# Mutating a nanobody against a Sinomonas NIPSNAP domain protein

The target is a NIPSNAP domain-containing protein from Sinomonas.

Target sequence (possibly one domain of the protein): MYRLRAVCIVQYGKFREFAGLAKRISDVCEAKGWAKPRLLVPTAGANNEAVLEFEYPDLATLEAENRSQMTDPEFMGPYRESAAYIYPQTARTEIYEDAFDIA

Starting nanobody, numbered sequentially along the chain: QVQLVESGGGLVQAGGSLRLSCAASGRTDNIYAMGWFRQAQGKEREFVATIRWNDGSTYYTNSVKGRFTISRDDATNTVYLQMNSLKPEDTAIYYCAASEFFMAVFLRYSEEYFYWGQGTQVTVSS

Structure prediction before any mutation:
């Protein structure tokens, strides 16, 4: 299982607007048959941090959907709009693979 | 909106060096990565090098590793491509490109870059 995390800091007082755009992205993903993101916020951690997390069975699926999303105006529209509600310099994307159980 | 202006192209003999510059202006606070693509006559545009703005990580296509170096100047929002040991196969139009989207995870695909310069010609003669 692979996890793509789009991480950013949301501007103070703008979380509702950001979450609305995250919902629009989720709806587009569902309609197109792409992985739907989860919106995560810290229970303890950095104030105003938000994470959109996507799950994929393999890197090939991640790459194919990511590339399709970058050329899709229904996906890219709300994604570009989110820049007005975040601090763009804080934005990053990370890819994780689930490790074996260490318990 | 971001505008990109390249400079530094020209004619050079094989084994020589050139330094390309790309200055970004406009709404540059959204830039996540800046880099270089090139297009030889009759070929598809291909990735050359990029630098991620927040941490300075660099990525190169294999054919230029060890010969080309990408660098940046944060104060002027400028990226540079130092091209050493130039070969005739490096002849191309070189395009500066910038991405403002942090879901640009691979940074080597042209669709991850939304702003493009007009290009600068590099010609390497034998």
């Amino acid at each position: 299982m692979y996890r793509l995390r789009a991480v950013c800091i949301v501007q103070y007082g703008k979380f509702r607007e950001f979450a609305g755009l995250a919902k629009r992205i989720s709806d587009v993903c569902e309609a197109k048959g792409w992985a739907k993101p989860r919106l995560l916020v810290p229970t303890a951690g950095a104030n105003n941090e938000a994470v959109l997390e996507f799950e994929y069975p393999d890197l090939a699926t991640l790459e194919a959907e990511n590339r399709s999303q970058m050329t899709d105006p229904e996906f890219m529209g709300p994604y570009r709009e989110s820049a007005a509600y975040i601090y763009p310099q804080t934005a990053r994307t990370e890819i994780y693979e689930d490790a074996f159980d260490i318990a | 909106q971001v505008q990109l202006v390249e400079s530094g192209g020209g004619l050079v003999q094989a084994g020589g060096s050139l330094r390309l510059s790309c200055a970004a202006s406009g709404r540059t606070d959204n830039i996540y990565a800046m880099g270089w693509f090139r297009q030889a006559q009759g070929k598809e545009r291909e990735f050359v090098a990029t630098i991620r703005w927040n941490d300075g990580s660099t990525y190169y296509t294999n054919s230029v590793k060890g010969r080309f170096t990408i660098s940046r100047d944060d104060a002027t929002n400028t990226v540079y491509l130092q091209m050493n040991s130039l070969k005739p196969e490096d002849t191309a139009i070189y395009y500066c490109a910038a991405s403002e989207f942090f879901m640009a995870v691979f940074l080597r695909y042209s669709e991850e870059y939304f702003y493009w310069g007009q290009g600068t010609q590099v010609t390497v003669s034998s």

No experiment stands behind anything here: the structures and the binding outcomes are all computed predictions.

## Mutant 1: F114I

The predicted binding call for F114I is no change. In the parent, CDR3 residue F114 rests against M76 on a target helix. Isoleucine gives that up and only grazes the target's R80, so the ring's contact seems dispensable. The parent stays.

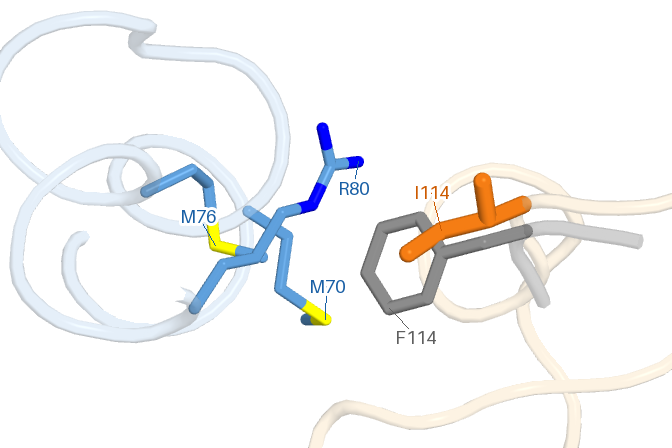
F114I beside target M70, M76 and R80, with the old side chain gray, the new one orange and target residues blue. Dashes in these pictures mark polar contacts in a single prediction; only those that persist from model to model count as bonds in the text.

## Mutant 2: F101W

F101W: no change in predicted binding. F101, in CDR3, lies against the target's M76, Y79 and R80. Tryptophan trades that packing for a backbone hydrogen bond with Y79, while the binder's F114 picks up R80. The changes may roughly cancel, and phenylalanine is kept.

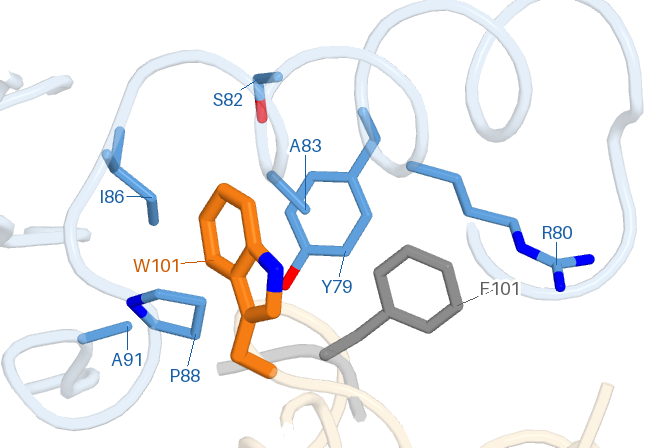
F101W with target Y79, R80, A83 and P88.

## Mutant 3: Y32R

Owing to Y32R, the modelled complex weakens. Y32 in CDR1 only brushes the target's A91, R92 and T93. With arginine, the prediction settles on no reliable bound arrangement. A positive charge near R92 could be unwelcome, or the ring may support the binder's loops, but both are guesses. Y32 stays.

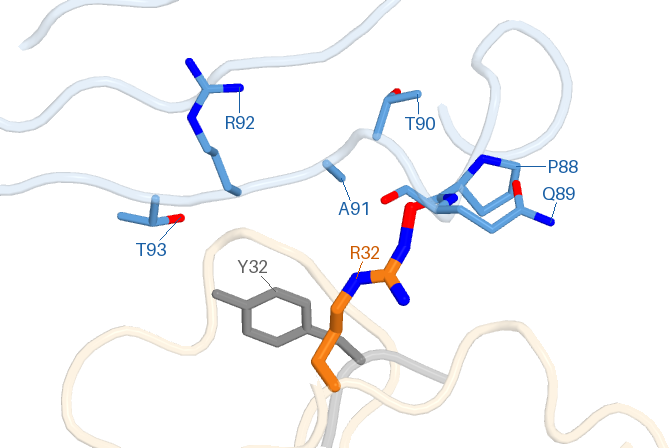
Y32R with the target stretch from P88 to T93.

## Mutant 4: F102W

For F102W, the computed call is no change. F102 in CDR3 sits among the target's A6, C8, Y79, I86, A91 and R92, with backbone hydrogen bonds to Y79 and T93. Tryptophan keeps those bonds, drops R92, reaches F18 and L52, and hydrogen-bonds to S82.

Elsewhere, the binder gains backbone bonds to target Q89 and T93, but loses M103's bond to N66 and some packing by V105 and Y109. The pocket apparently accepts a larger ring without net benefit, so the parent stands.

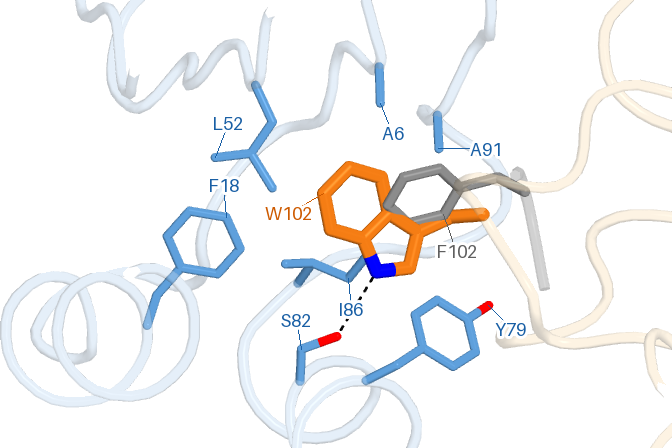
F102W among target A6, F18, L52, Y79, S82 and I86.

## Mutant 5: N30S

N30S: predicted binding is about the same. CDR1 residue N30 leans on the target's P88, which the shorter serine hardly reaches. The binder's E111 also gains contact with target M70. Asparagine seems to contribute little, though it stays for now.

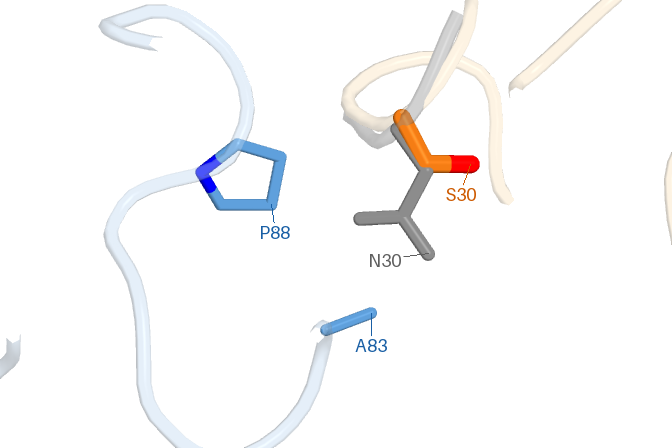
N30S next to target A83 and P88.

## Mutant 6: D29K

With D29K, the modelled complex holds as before. Aspartate and lysine both just skim the target's P88 and Q89 from CDR1, and the binder's F114 gains contact with R80. Reversing the charge makes no clear difference, which suggests it matters little here. The parent is unchanged.

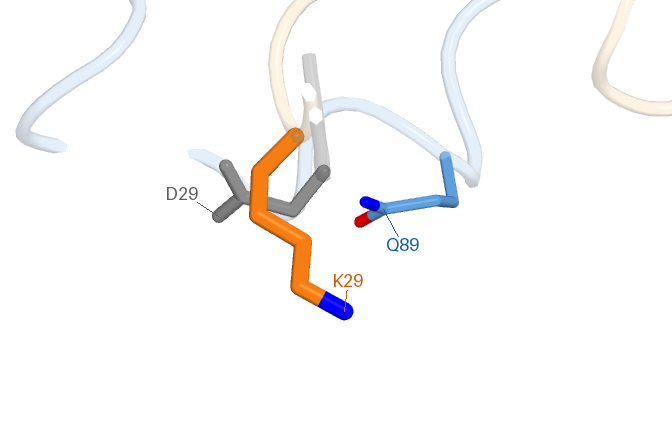
D29K near target Q89.

## Mutant 7: N30Y

The predicted call for N30Y is a gain. Asparagine packs only against the target's P88, whereas tyrosine covers A83 too. Alanine and proline offer a nonpolar surface that suits a flat ring, which plausibly explains why tyrosine helps and serine doesn't. In CDR3, V105 also gains packing on target L62 and a backbone hydrogen bond with N66. This becomes the parent.

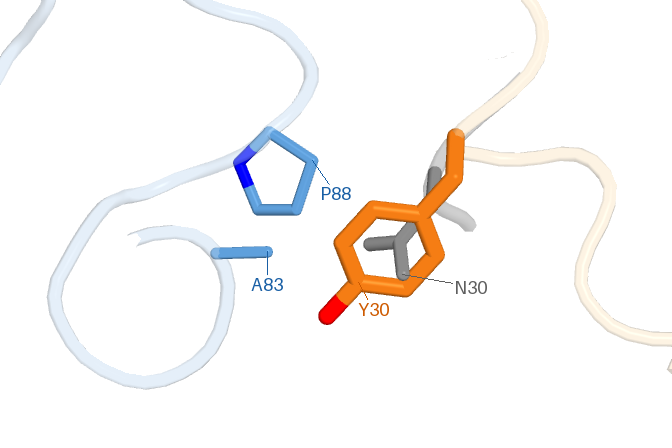
N30Y against target A83 and P88.

## Mutant 8: F101Y

F101Y: a worse binder, by prediction. In the current parent, F101 nestles among the target's M70, F75, M76 and Y79, and tyrosine touches the same residues. The contacts don't explain the loss, though a hydroxyl may be costly to bury in such greasy surroundings. F101 remains.

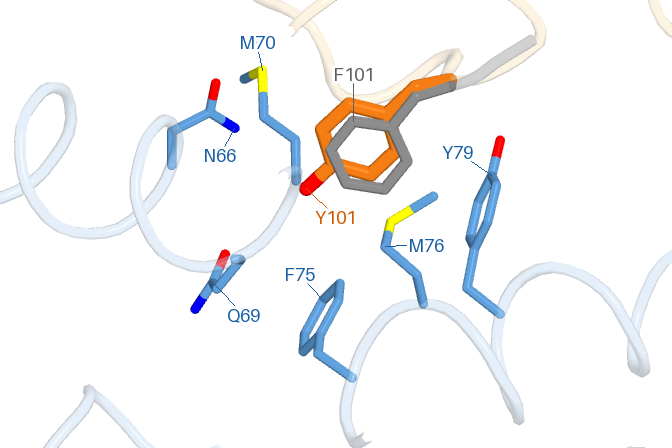
F101Y among target M70, F75, M76 and Y79.

## Mutant 9: E100D

Owing to E100D, the computed complex strengthens. Either acid at this CDR3 position forms a salt bridge with the target's R80 and a backbone hydrogen bond with Y79. The binder's F114 gains target M70, while V105 loses its contacts with L62 and N66. Perhaps the shorter, less flexible aspartate holds the same bridge at a lower entropic cost. E100D joins N30Y in the parent.

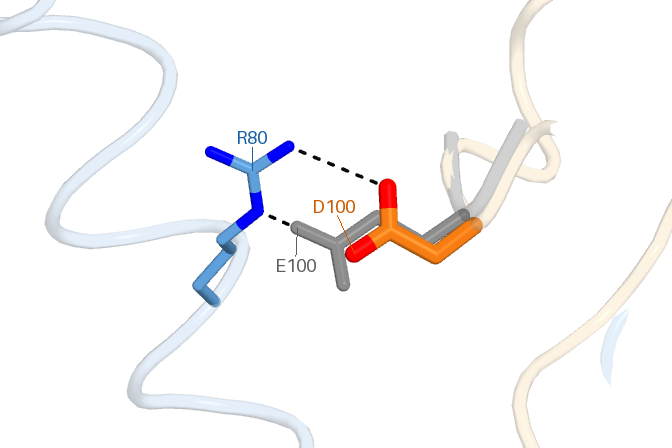
E100D with target R80.

## Mutant 10: D100F+F102W

For D100F+F102W, the predicted call is a large loss. F100 packs against the target's R80 and A83 but forfeits the salt bridge and the bond to Y79. W102 again reaches F18, L52 and S82, this time without the backbone bonds to Y79 and T93. The binder's F101 also slips off M70 and F75.

F102W alone was neutral on an earlier parent, so I suspect the missing acid, but D100F isn't tested by itself and the two bulky rings may interfere. Neither is kept.

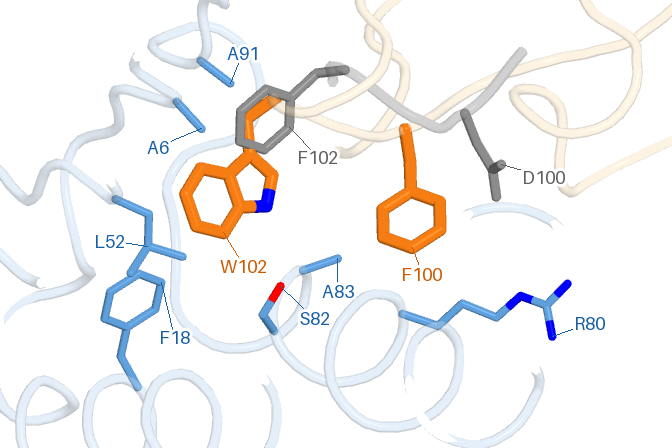
D100F+F102W with target A6, F18, L52, R80, S82 and A83.

## Mutant 11: D29F

D29F: weaker predicted binding. Like aspartate, phenylalanine makes only glancing contact with the target's P88. The binder's V105 regains L62 and N66, so lost contacts aren't the explanation. Since lysine was tolerated, this position may simply prefer a polar side chain to an exposed hydrophobic ring. D29 stays.

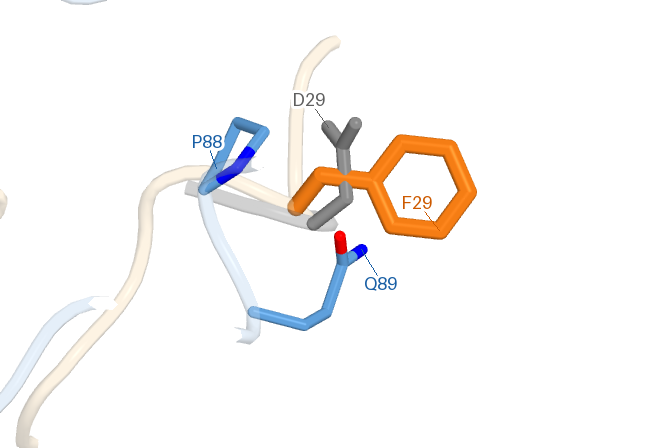
D29F near target P88 and Q89.

## Mutant 12: Y30S+M103F

With Y30S+M103F, the modelled complex weakens. Serine gives up the target's A83 and most of the contact with P88, and the binder's Y32 loses its hold on the P88 backbone and A91. In CDR3, M103 packs against A6 and F54 on the target's strands, with a backbone hydrogen bond to N66. Phenylalanine keeps all this and adds F75 and Y79.

Removing the helpful Y30 could be enough to explain the drop, so M103F can't be judged separately. Both are discarded.

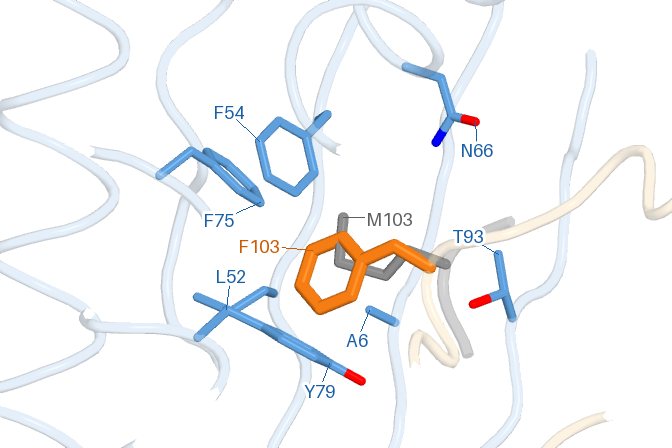
M103F among target A6, F54, N66, F75 and Y79.

## Mutant 13: E112A

The computed call for E112A is a gain. Glutamate and alanine both touch the target's M70 from CDR3, and a methyl group is probably a better neighbor for methionine than a carboxylate is. The binder's V105 also recovers L62 and N66, although its contacts haven't tracked the outcomes consistently. E112A is carried forward.

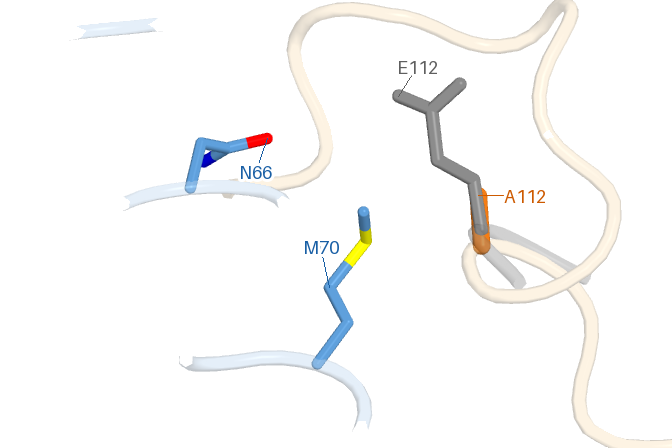
E112A beside target N66 and M70.

## Mutant 14: F102L

F102L: predicted to be a worse binder. Leucine retains the packing on target A6, Y79, A91 and R92, plus the backbone bonds. The binder's M103 gains L4, F75 and Y79, while Y32 loses packing on P88. With tryptophan tolerated alone and leucine not, I infer that this pocket prefers a broad aromatic side chain. F102 is retained.

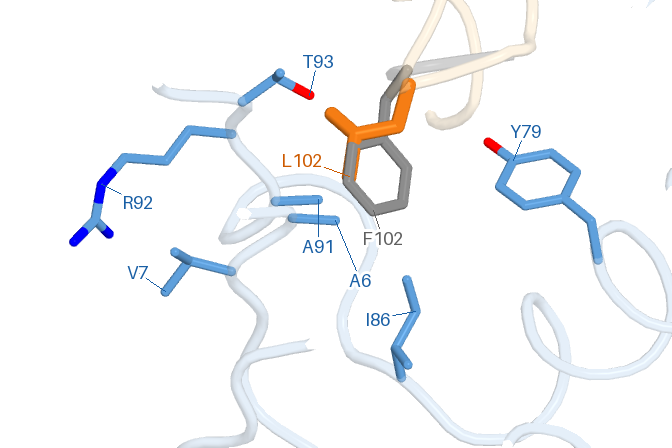
F102L among target A6, Y79, A91, R92 and T93.

## Mutant 15: R108K

After R108K, the modelled complex is about as stable as before. R108 in CDR3 forms a salt bridge with the target's E63, whereas lysine finds no lasting contact. That bridge appears to be worth little, perhaps because water competes for it. The parent keeps arginine.

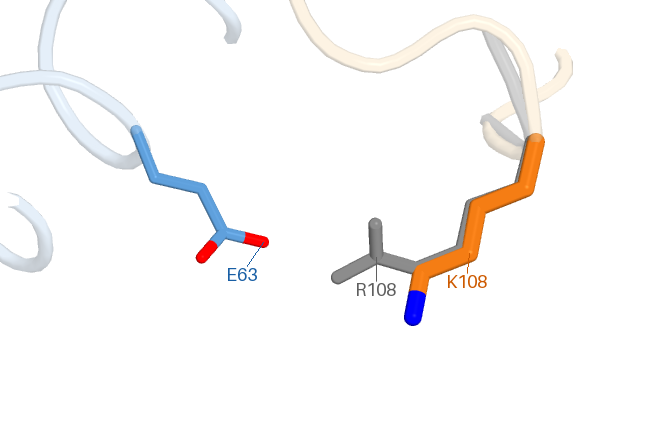
R108K near target E63.

## Mutant 16: S99N+F114R

The predicted call for S99N+F114R is a gain. Neither serine nor asparagine at CDR3 position 99 contacts the target steadily. R114 leaves the target's M70 and M76, where phenylalanine sat, and packs against R80 despite their like charges.

Arginines can stack, and N99 might shape the loop, but the contacts offer no clear explanation and neither mutation can be credited alone. Both enter the parent.

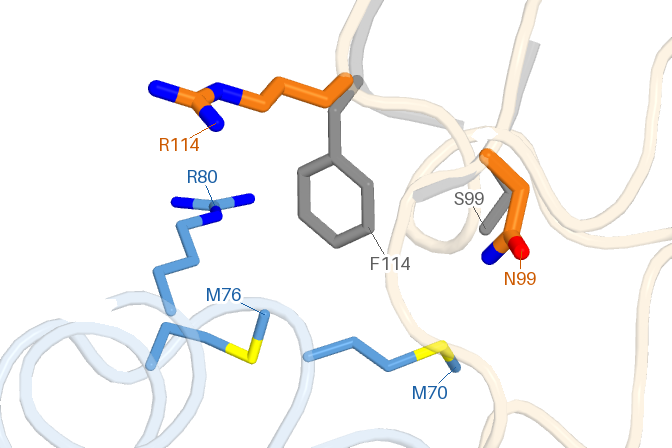
S99N+F114R with target M70, M76 and R80.

## Mutant 17: M103H

M103H: a worse binder in the model. Histidine keeps target F54 and the N66 bond, loses A6, and adds F75, Y79 and a hydrogen bond to Q69. Meanwhile, the binder's D100 and F102 lose their backbone bonds to Y79. A rigid, polar ring probably suits this hydrophobic spot poorly and unsettles the neighboring residues. Methionine stays.

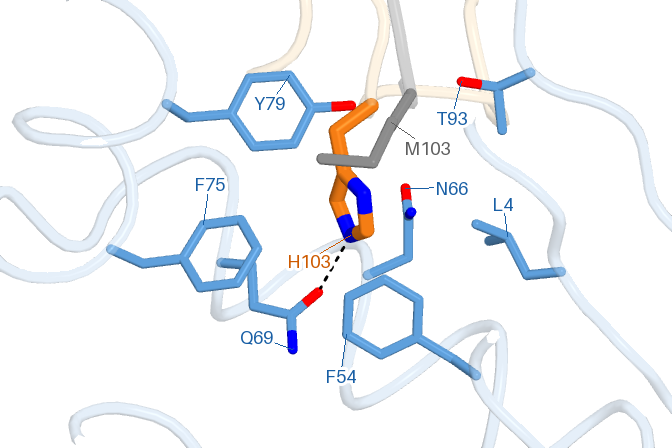
M103H among target F54, N66, Q69, F75 and Y79.

## Mutant 18: M103V

Owing to M103V, the computed complex weakens sharply. Valine keeps target A6 and the N66 bond and picks up L4, but no longer reaches F54. Taken with histidine, this suggests the site needs both length and nonpolar character, which methionine supplies. The mutation is dropped.

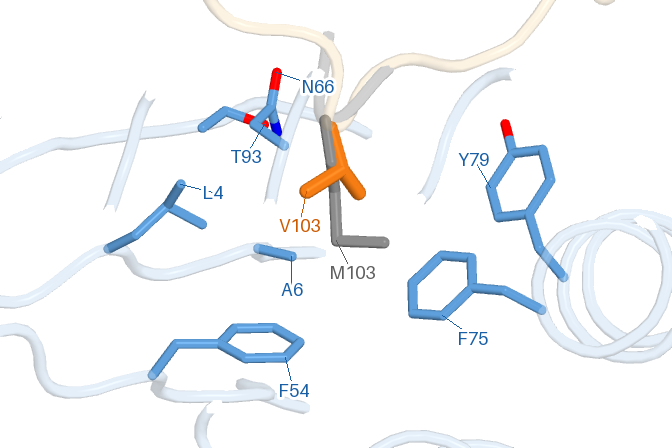
M103V with target L4, A6, F54 and N66.

## What this target wants

The best design is mutant 16, carrying N30Y+S99N+E100D+E112A+F114R. It is predicted to bind far better than the starting nanobody, and its interface is modelled with confidence.

Final sequence: QVQLVESGGGLVQAGGSLRLSCAASGRTDYIYAMGWFRQAQGKEREFVATIRWNDGSTYYTNSVKGRFTISRDDATNTVYLQMNSLKPEDTAIYYCAANDFFMAVFLRYSEAYRYWGQGTQVTVSS

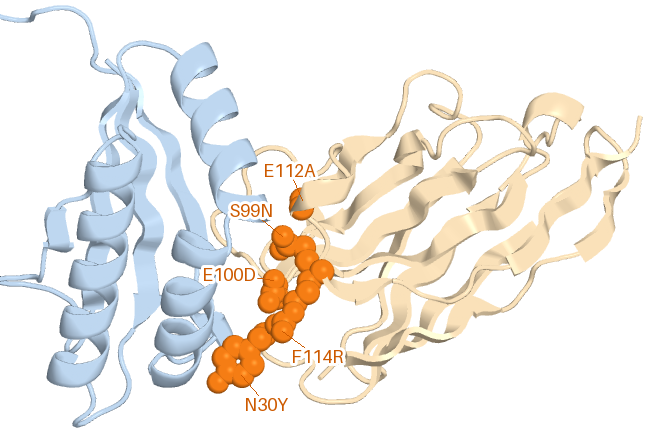
The whole final complex, with the target pale blue, the binder pale orange and side chains that differ from the start as orange spheres.

The predictions favor a hydrophobic CDR3 core between the target's helices and strands. That means phenylalanine at binder position 101 against M70, F75, M76 and Y79, an aromatic ring at 102 by A6 and A91, and methionine at 103 reaching F54. Backbone hydrogen bonds with target N66, Y79 and T93 accompany that packing.

Around the core, they favor a short acid at binder position 100 facing R80, tyrosine at 30 over A83 and P88, and alanine at 112 beside M70. N99 and R114 are supported only as a pair. The binder's V105, F106, Y109 and E111 engage the target helix spanning L62 to T71, but were never mutated, so their preferences are unknown.

The modelled outcomes argue against arginine at binder position 32, phenylalanine at 29, tyrosine at 101, leucine at 102, histidine or valine at 103, and D100F combined with F102W. Extra contacts alone are a poor guide, since several mutants add them with no predicted gain.